Swapping residues in a nanobody against an ASCH domain protein

The target is an ASCH domain-containing protein from Vibrio cholerae, and the binder is a nanobody. Both are numbered sequentially along the chains shown here.

Target sequence: DLLLRGEKRASCSLEYWYSQKGELMPQVGHLQVVTNWDGKPICIIEITSVSKCQYNQVSEDFAASEGEGDKSLAWWQEAHRNFFSRECHELGIEFREDMLLVLEHFKVVYH

Starting nanobody: QVQLVESGGGLVQPGRSLRLSCAASGYDISDKRMAWYRQAPGKQRELVASIRNYFGANYADSVKGRFTISRDNGKNTVYLQMNSLKPEDTAVYYCNVFGTDYWGQGTQVTVSS

The predicted pose of the binder on its target:
């Protein structure tokens, strides 16, 4: 819903998944089908940029681009600290605020 | 107890399609990274596709444009739609909770004329 209104234009992940676990890196220009909870297609997005940034260096602009919560950096930081800490726990590593993230921007190209 | 069960494999002719399913039980996959791997005889297991959530799907170069990974969180299930199958796609396909030791038993896909 946020995606279709243009409020969510970005996403991020721990870089650890790509470098240490071998996950496939997102690529600029690739199209992805977005689905709802039941797996029904709702739109197509195109990746417009891929970059890396430490968690503690994420900008207010990026937090707003993710479009979640009140779109503030503070909300983003708390939500993502909790999320990444859980991921790190399951991975057997310790979350650190200087951990590298992969940042993605995208746009809806078909609705 | 975590269990991943793959299904949908089989013998098909080149150019045809198959849809693989991976049903999870004992583990909620809705916020997990999920992946399909494959292993051909005499080769190492390779990552074919991964999916992070409702989007964020990524693919190995060898299958881009032909394979689509998806999920239905209401059924706790991940799918791999495989179109335009080639003999090179012949392998045992495994479902995995990415980054963990949770694996399915595998389902054989054979593409042969």
């Amino acid at each position: 819903d946020l995606l279709l209104r243009g409020e969510k234009r970005a996403s991020c992940s721990l870089e650890y998944w790509y470098s240490q676990k071998g996950e496939l890196m997102p690529q600029v220009g690739h199209l992805q089908v977005v689905t709802n909870w039941d797996g029904k297609p709702i739109c197509i997005i195109e990746i417009t940029s891929v970059s890396k940034c430490q968690y503690n260096q994420v900008s207010e602009d990026f937090a707003a681009s993710e479009g979640e919560g009140d779109k503030s950096l503070a909300w983003w930081q708390e939500a993502h600290r909790n999320f990444f800490s859980r991921e790190c726990h399951e991975l057997g590593i310790e979350f650190r605020e200087d951990m590298l993230l992969v940042l993605e921007h995208f746009k809806v190209v078909y609705h | 107890q975590v269990q991943l069960v793959e299904s949908g494999g089989g013998l098909v002719q080149p150019g045809r399609s198959l849809r693989l399913s991976c049903a999870a039980s004992g583990y909620d996959i809705s916020d997990k990274r999920m992946a399909w791997y494959r292993q051909a005889p005499g080769k190492q297991r390779e990552l074919v596709a991964s999916i992070r959530n409702y989007f964020g799907a990524n693919y190995a170069d060898s299958v881009k444009g032909r394979f689509t990974i998806s999920r239905d969180n209401g059924k706790n299930t991940v799918y791999l739609q495989m179109n335009s199958l080639k003999p090179e796609d012949t392998a045992v396909y495994y479902c995995n909770v990415f980054g963990t030791d949770y694996w399915g038993q595998g389902t054989q896909v054979t593409v042969s004329s």

Everything below, the structures as well as the verdicts on binding, was computed from predicted interfaces, and none of it has been measured in a lab.

The first variant carried K32R, in the first binding loop (CDR1). It was likely on par with the running best, which at this point was the starting design, so the starting design stayed in place. Lys32 had formed a salt bridge with the target's Glu90, and Arg32 kept it. The new side chain also came close to the target's Arg86, which carries the same charge, and the binder's Lys64 lost its packing against the target's His30. Keeping the positive charge opposite Glu90 probably explains why so little changed.

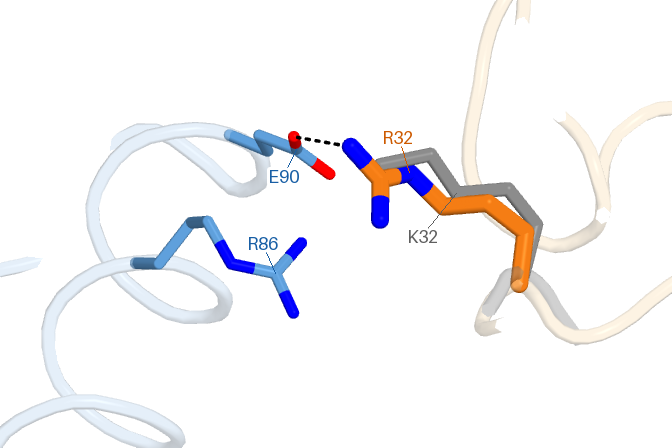
K32R in the binder, with the old side chain in gray, the new one in orange, and the target's Arg86 and Glu90 in blue. Here and below, any dashes link polar atoms that lie close in one sampled model; the description keeps to bonds found in a majority of the models.

The next variant was S30T, also in CDR1. According to the prediction, it made the binder no better or worse at holding the target, and the starting design remained the running best. Ser30 had rested against the target's Trp37, while Thr30 made no lasting contact. The binder's Asn58 also lost its hydrogen bond to the backbone of the target's Leu24. Since the predicted binding held steady, neither of these small contacts seems to have counted for much here.

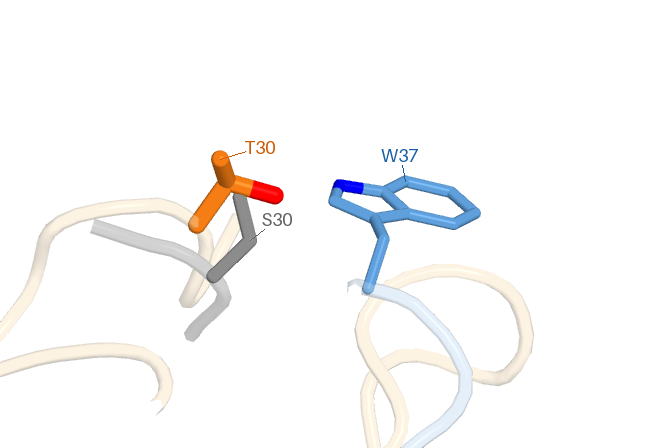
S30T in the binder, beside the target's Trp37.

Then came three swaps at once: R33F + Y54L + N58Y. The predicted outcome was a loss of binding to the target, so the running best did not change. In the starting design, Arg33 formed salt bridges with the target's Glu23 and Glu87, a hydrogen bond to Ser13, and packing against Trp17. Tyr54, in the second binding loop (CDR2), packed on the target's Trp37 and shared a backbone-to-backbone hydrogen bond with Thr35. Asn58 touched Leu24 and bonded to its backbone. The model gave no trustworthy placement for the variant, so its new contacts can't be read. Phe33 can't form Arg33's salt bridges, which may have contributed, but this trial can't divide the blame among the three.

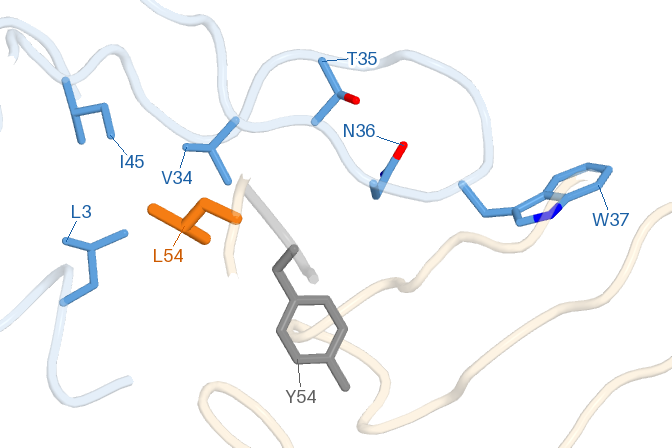
Y54L in the binder, near the target's Leu3, Val34, Thr35, Asn36, Trp37 and Ile45.

R33G tested position 33 alone. This variant was likely a much poorer binder than the running best, and the starting design stayed. Glycine has no side chain with which to replace the salt bridges to Glu23 and Glu87, the hydrogen bond to Ser13 or the packing on Trp17 and Glu23. The variant's pose was again too uncertain to interpret, but losing that whole set of side-chain contacts is a likely reason for the large predicted drop.

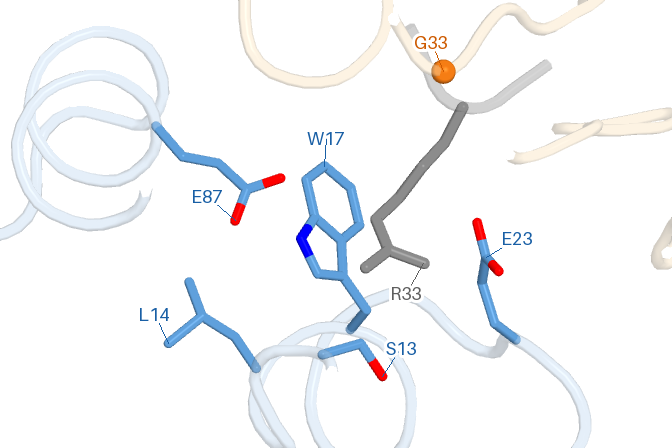
R33G in the binder, near the target's Ser13, Leu14, Trp17, Glu23 and Glu87.

The following variant combined K32R + F98G + T100R, the last two in the third binding loop (CDR3). According to the prediction, the trio made the binder far better at holding the target, and all three swaps were carried forward in a new running best. Arg32 kept the salt bridge with the target's Glu90 and now packed on Arg86 despite their like charges. Phe98 had packed on the target's Trp17, Lys21 and Glu23, whereas Gly98 made only light contact with Trp17, Glu90 and Leu91. Thr100 had made no lasting contact, and Arg100 packed against Glu90. Nearby, the binder's Tyr27 gained a hydrogen bond to Glu90, and the backbone of Asp31 gained one to Arg86. More positive charge around an acidic residue may have helped. K32R had made no real difference alone, but F98G and T100R were not separated, so the credit belongs to the group.

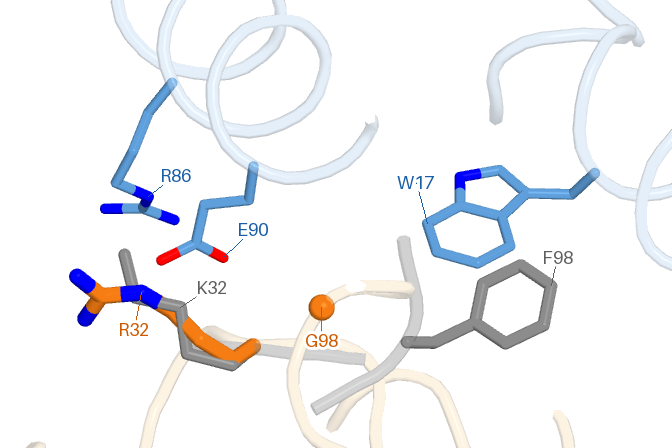
K32R and F98G in the binder, with the old binder laid onto the new pose, near the target's Trp17, Arg86 and Glu90.

Y27V, at the edge of CDR1, was tried next. Its predicted outcome was a gain in binding to the target, and Val27 joined the running best. Tyr27 had packed on the target's Glu90 and bonded to it, and Val27 made no lasting contact at all. Meanwhile Arg100, already beside Glu90, formed a salt bridge with it. One plausible reading is that a direct charge pairing there was worth more than the tyrosine's contacts.

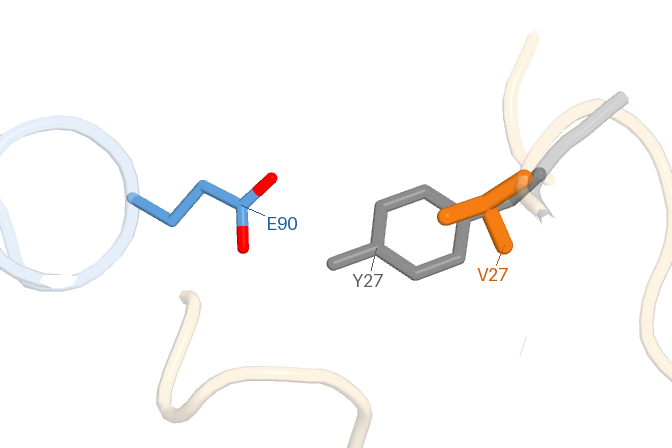
Y27V in the binder, beside the target's Glu90.

Another triple variant followed: R33K + N58K + R100L. It was likely a far poorer binder than the running best, which stayed as it was. Before the swaps, Arg33 held a salt bridge with the target's Glu23 and hydrogen bonds to Ser13 and Tyr18, Asn58 bonded to the backbone of Leu24, and Arg100 paired with Glu90. The new pose was not reliable enough to show what replaced them. Leucine is uncharged and can't form a salt bridge with Glu90, which may be part of the loss, but the separate effects of the three swaps remain unknown.

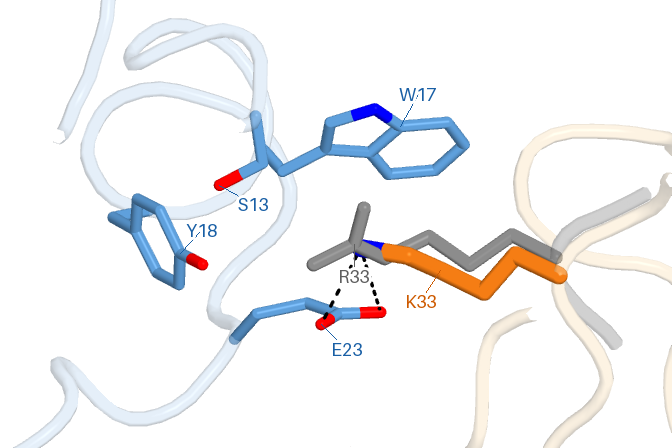
R33K in the binder, near the target's Ser13, Trp17, Tyr18 and Glu23.

Y54R changed a single residue in CDR2. According to the prediction, it made the binder better at holding the target, and Arg54 was carried forward. Both residues made backbone hydrogen bonds to the target's Thr35 and packed on Thr35 and Asn36, but Arg54 gave up the tyrosine's packing on Trp37. Elsewhere, the binder's Asn73 regained a backbone-to-backbone hydrogen bond with Trp37, Asp72 packed on the target's Asp38, and Phe55 lost its contacts with Lys8 and Phe106. These mixed changes don't clearly explain the gain.

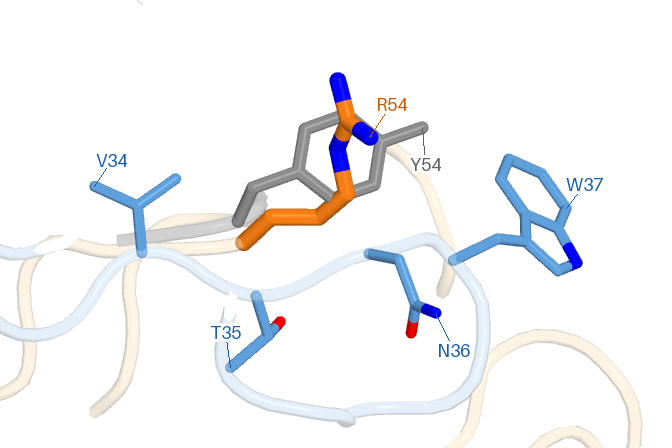
Y54R in the binder, near the target's Val34, Thr35, Asn36 and Trp37.

D31I replaced an acidic CDR1 residue with a greasy one. The predicted outcome was a large loss of binding to the target, so the running best held. Asp31 had formed a salt bridge with the target's Arg86, along with a backbone hydrogen bond to it. Isoleucine has no charge to offer Arg86, a likely cause of the drop, though no dependable pose was available to show where Ile31 went.

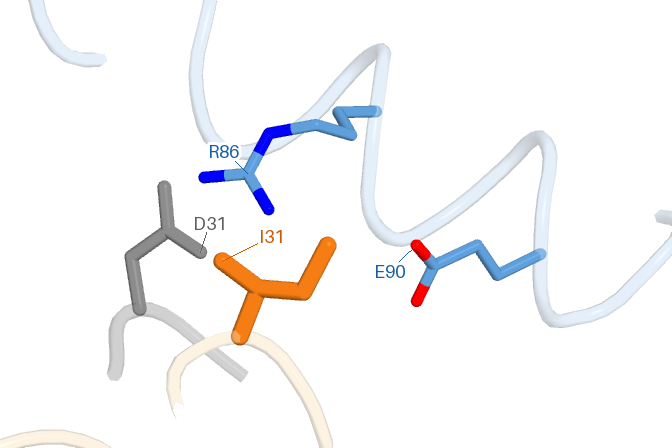
D31I in the binder, near the target's Arg86 and Glu90.

G56R put a long, charged side chain in CDR2. This variant was likely a far poorer binder than the running best, which was kept. Gly56 had made only a backbone hydrogen bond to the target's Gln32. Arg56 appeared to do much more: it bonded to Gln32, packed on Gln32, Val34 and Ile45, and formed a salt bridge with Glu104. But the whole pose shifted, and Arg33 lost its hydrogen bonds to Ser13 and Tyr18 while Arg32 lost its packing on Arg86. The larger side chain probably cost more elsewhere than it gained locally.

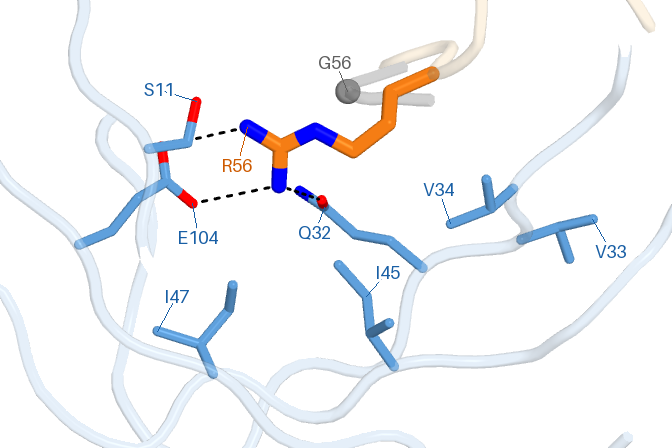
G56R in the binder, near the target's Ser11, Gln32, Val33, Val34, Ile45, Ile47 and Glu104.

N58R was another swap to arginine in CDR2. According to the prediction, it made the binder far worse at holding the target, and the running best was unchanged. Asn58 had packed on the target's Glu23 and Leu24 and bonded to the backbone of Leu24. Arg58 instead bonded to Tyr18 and Gln32, packed on Leu24 and Pro26, and formed a salt bridge with Glu104. Arg33 again lost its hydrogen bonds to Ser13 and Tyr18. The bulkier side chain may have disturbed its neighbors, so its new contacts came at a price.

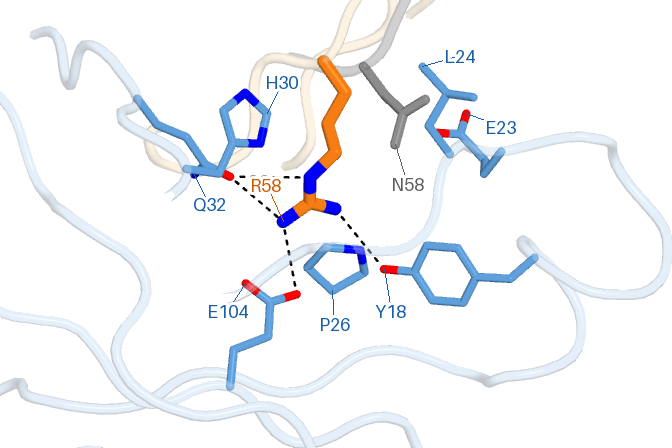
N58R in the binder, near the target's Tyr18, Glu23, Leu24, Pro26, His30, Gln32 and Glu104.

R54H + G99A + R100P went in together. The predicted outcome was a large loss of binding to the target, and the running best stayed. His54 only grazed Thr35 and Asn36, without Arg54's backbone hydrogen bonds to Thr35. Ala99 packed on the target's Trp17, Glu90 and Leu91, where Gly99 had made light contact. Pro100 still touched Glu90, but it has no charge to keep Arg100's salt bridge. That lost pairing may matter, though the result belongs to all three swaps.

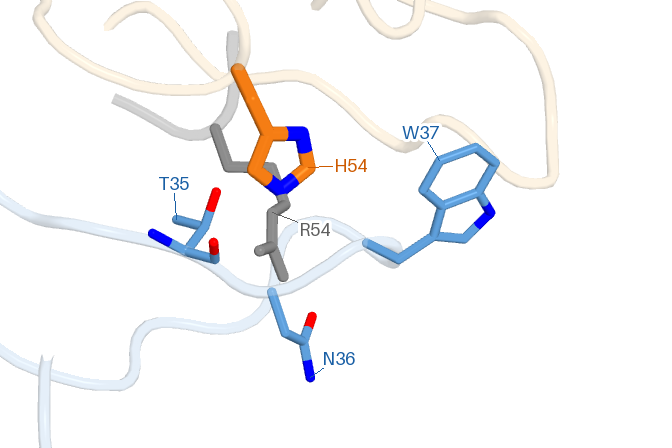
R54H in the binder, near the target's Thr35, Asn36 and Trp37.

R32M returned to position 32. This variant was likely a much poorer binder than the running best, so Arg32 stayed. Met32 still packed on the target's Glu90, but the salt bridge was gone, as was the backbone hydrogen bond from Asp31 to Arg86. Methionine is uncharged, which suggests that touching Glu90 is not enough and that a positive charge is needed.

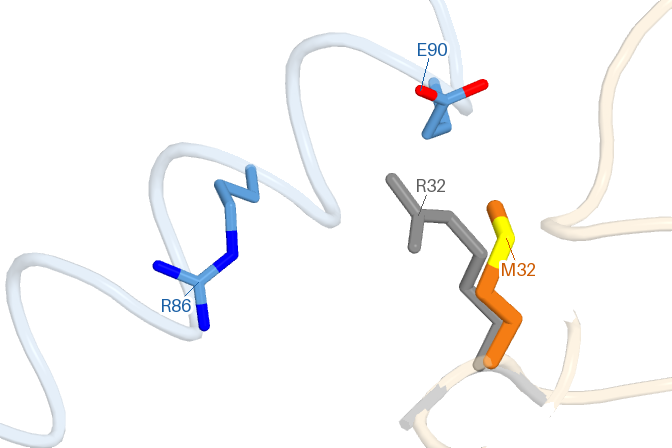
R32M in the binder, near the target's Arg86 and Glu90.

G99S made a small change in CDR3. According to the prediction, it made the binder far worse at holding the target, and Gly99 was retained. Gly99 had lightly touched the target's Trp17, Lys21, Glu90 and Leu91, while Ser99 packed on Leu91. No other listed contact was lost, so the contacts alone don't account for so large a drop. Tight space is a possible reason.

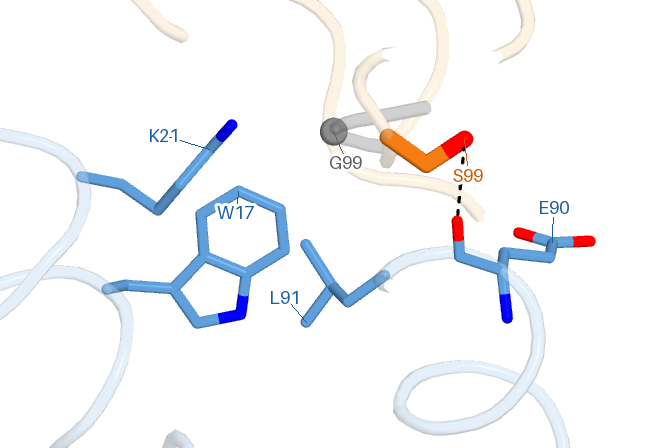
G99S in the binder, near the target's Trp17, Lys21, Glu90 and Leu91.

R33H tested another side chain at position 33. The predicted outcome was a large loss of binding to the target, and the running best was kept. His33 still packed on Trp17 and Glu23 and bonded to Glu23, but the salt bridge and the hydrogen bonds to Ser13 and Tyr18 disappeared. The shorter histidine probably can't cover everything the arginine did.

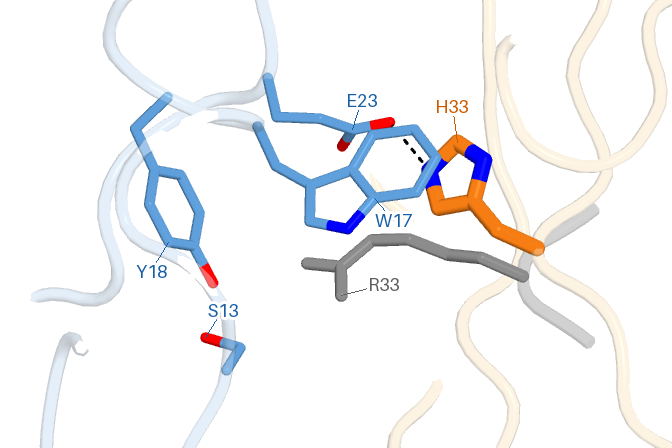
R33H in the binder, near the target's Ser13, Trp17, Tyr18 and Glu23.

F55V shortened a greasy CDR2 side chain. This variant was likely a poorer binder than the running best, so Phe55 remained. Phe55 had packed on the target's Ser11, Val34 and Ile45, while Val55 only brushed Gln32 and Ile45. Gly56 also lost its backbone hydrogen bond to Gln32. Valine is greasy too, but it is smaller and probably fills this patch less well.

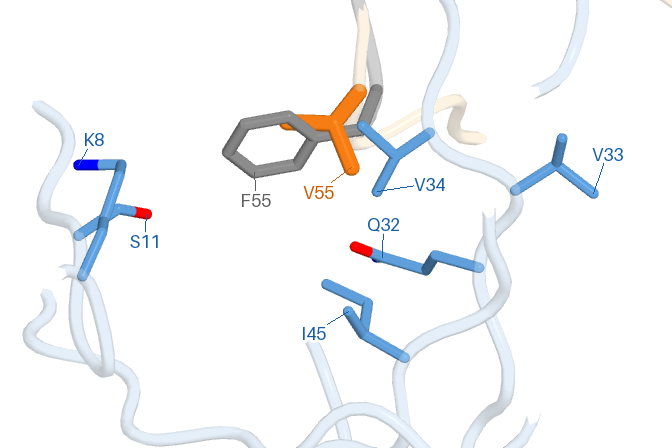
F55V in the binder, near the target's Lys8, Ser11, Gln32, Val33, Val34 and Ile45.

G99V placed a bulkier residue at position 99. According to the prediction, it made the binder far worse at holding the target, leaving the running best in place. Val99 packed on the target's Trp17 and Glu90, but Arg33 lost its hydrogen bonds to Ser13 and Tyr18, and Arg32 lost its packing on Arg86. Added bulk seems a likely cause.

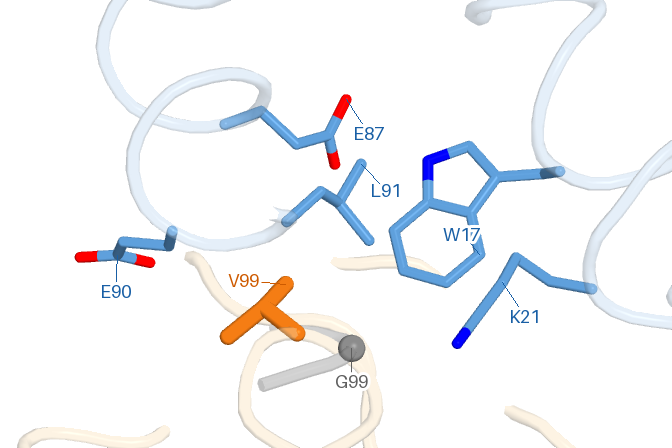
G99V in the binder, near the target's Trp17, Lys21, Glu87, Glu90 and Leu91.

S30Y + R33Q + G98D changed three positions together. The predicted outcome was a large loss of binding to the target, and the running best stood. Ser30 had packed on Trp37, Arg33 had held its salt bridge and hydrogen bonds, and Gly98 had lightly touched Trp17, Glu90 and Leu91. The variant's pose was too uncertain to read. Gln33 is uncharged and can't restore the salt bridge with Glu23, but the other two swaps may also have hurt.

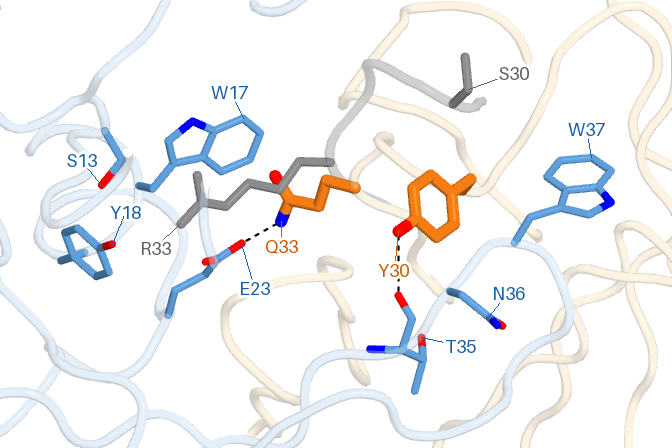
S30Y and R33Q in the binder, near the target's Ser13, Trp17, Tyr18, Glu23, Thr35, Asn36 and Trp37.

The overall best is therefore the design carrying Y27V + K32R + Y54R + F98G + T100R, predicted to bind far better than the starting nanobody.

Final nanobody: QVQLVESGGGLVQPGRSLRLSCAASGVDISDRRMAWYRQAPGKQRELVASIRNRFGANYADSVKGRFTISRDNGKNTVYLQMNSLKPEDTAVYYCNVGGRDYWGQGTQVTVSS

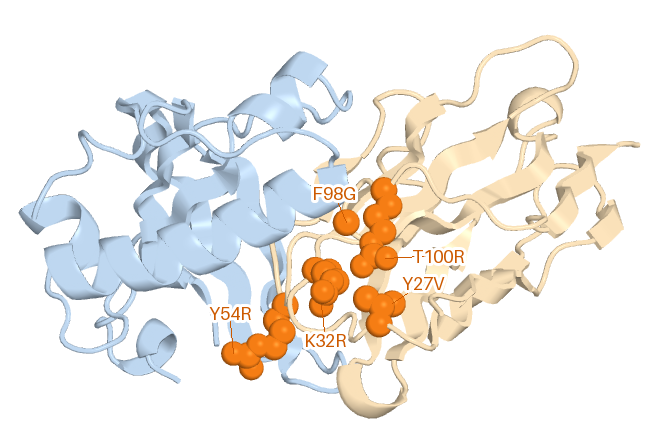
The whole final complex, with the target in pale blue, the binder in pale orange, and the side chains that differ from the start as orange spheres.

What does this target want from a binder? The predictions favor charges matched to its own. Arg33 is the clearest anchor, reaching Glu23, Ser13, Tyr18 and Trp17; glycine and histidine each did far worse alone, and phenylalanine, lysine and glutamine appeared only in losing groups. Position 32 wants a positive charge facing Glu90, with lysine and arginine about equal when compared in the starting design. Asp31 suits Arg86, and an uncharged replacement is best avoided. Arg100 also pairs with Glu90, though its swaps were always tested in groups.

In CDR2, the predictions favor the large, greasy Phe55 against Val34 and Ile45, and arginine over tyrosine at position 54, for reasons the contacts leave open. Asn58 is better left alone than changed to arginine. Gly56 and Gly99 should stay small: arginine at the first, and serine or valine at the second, were all predicted to be costly. Gly98 came in with a winning group, so its own value is less certain. Position 30 tolerated threonine, and position 27 did better with valine than with tyrosine. The broader lesson is that a new contact, even a salt bridge, is no bargain if it disturbs the anchors already in place.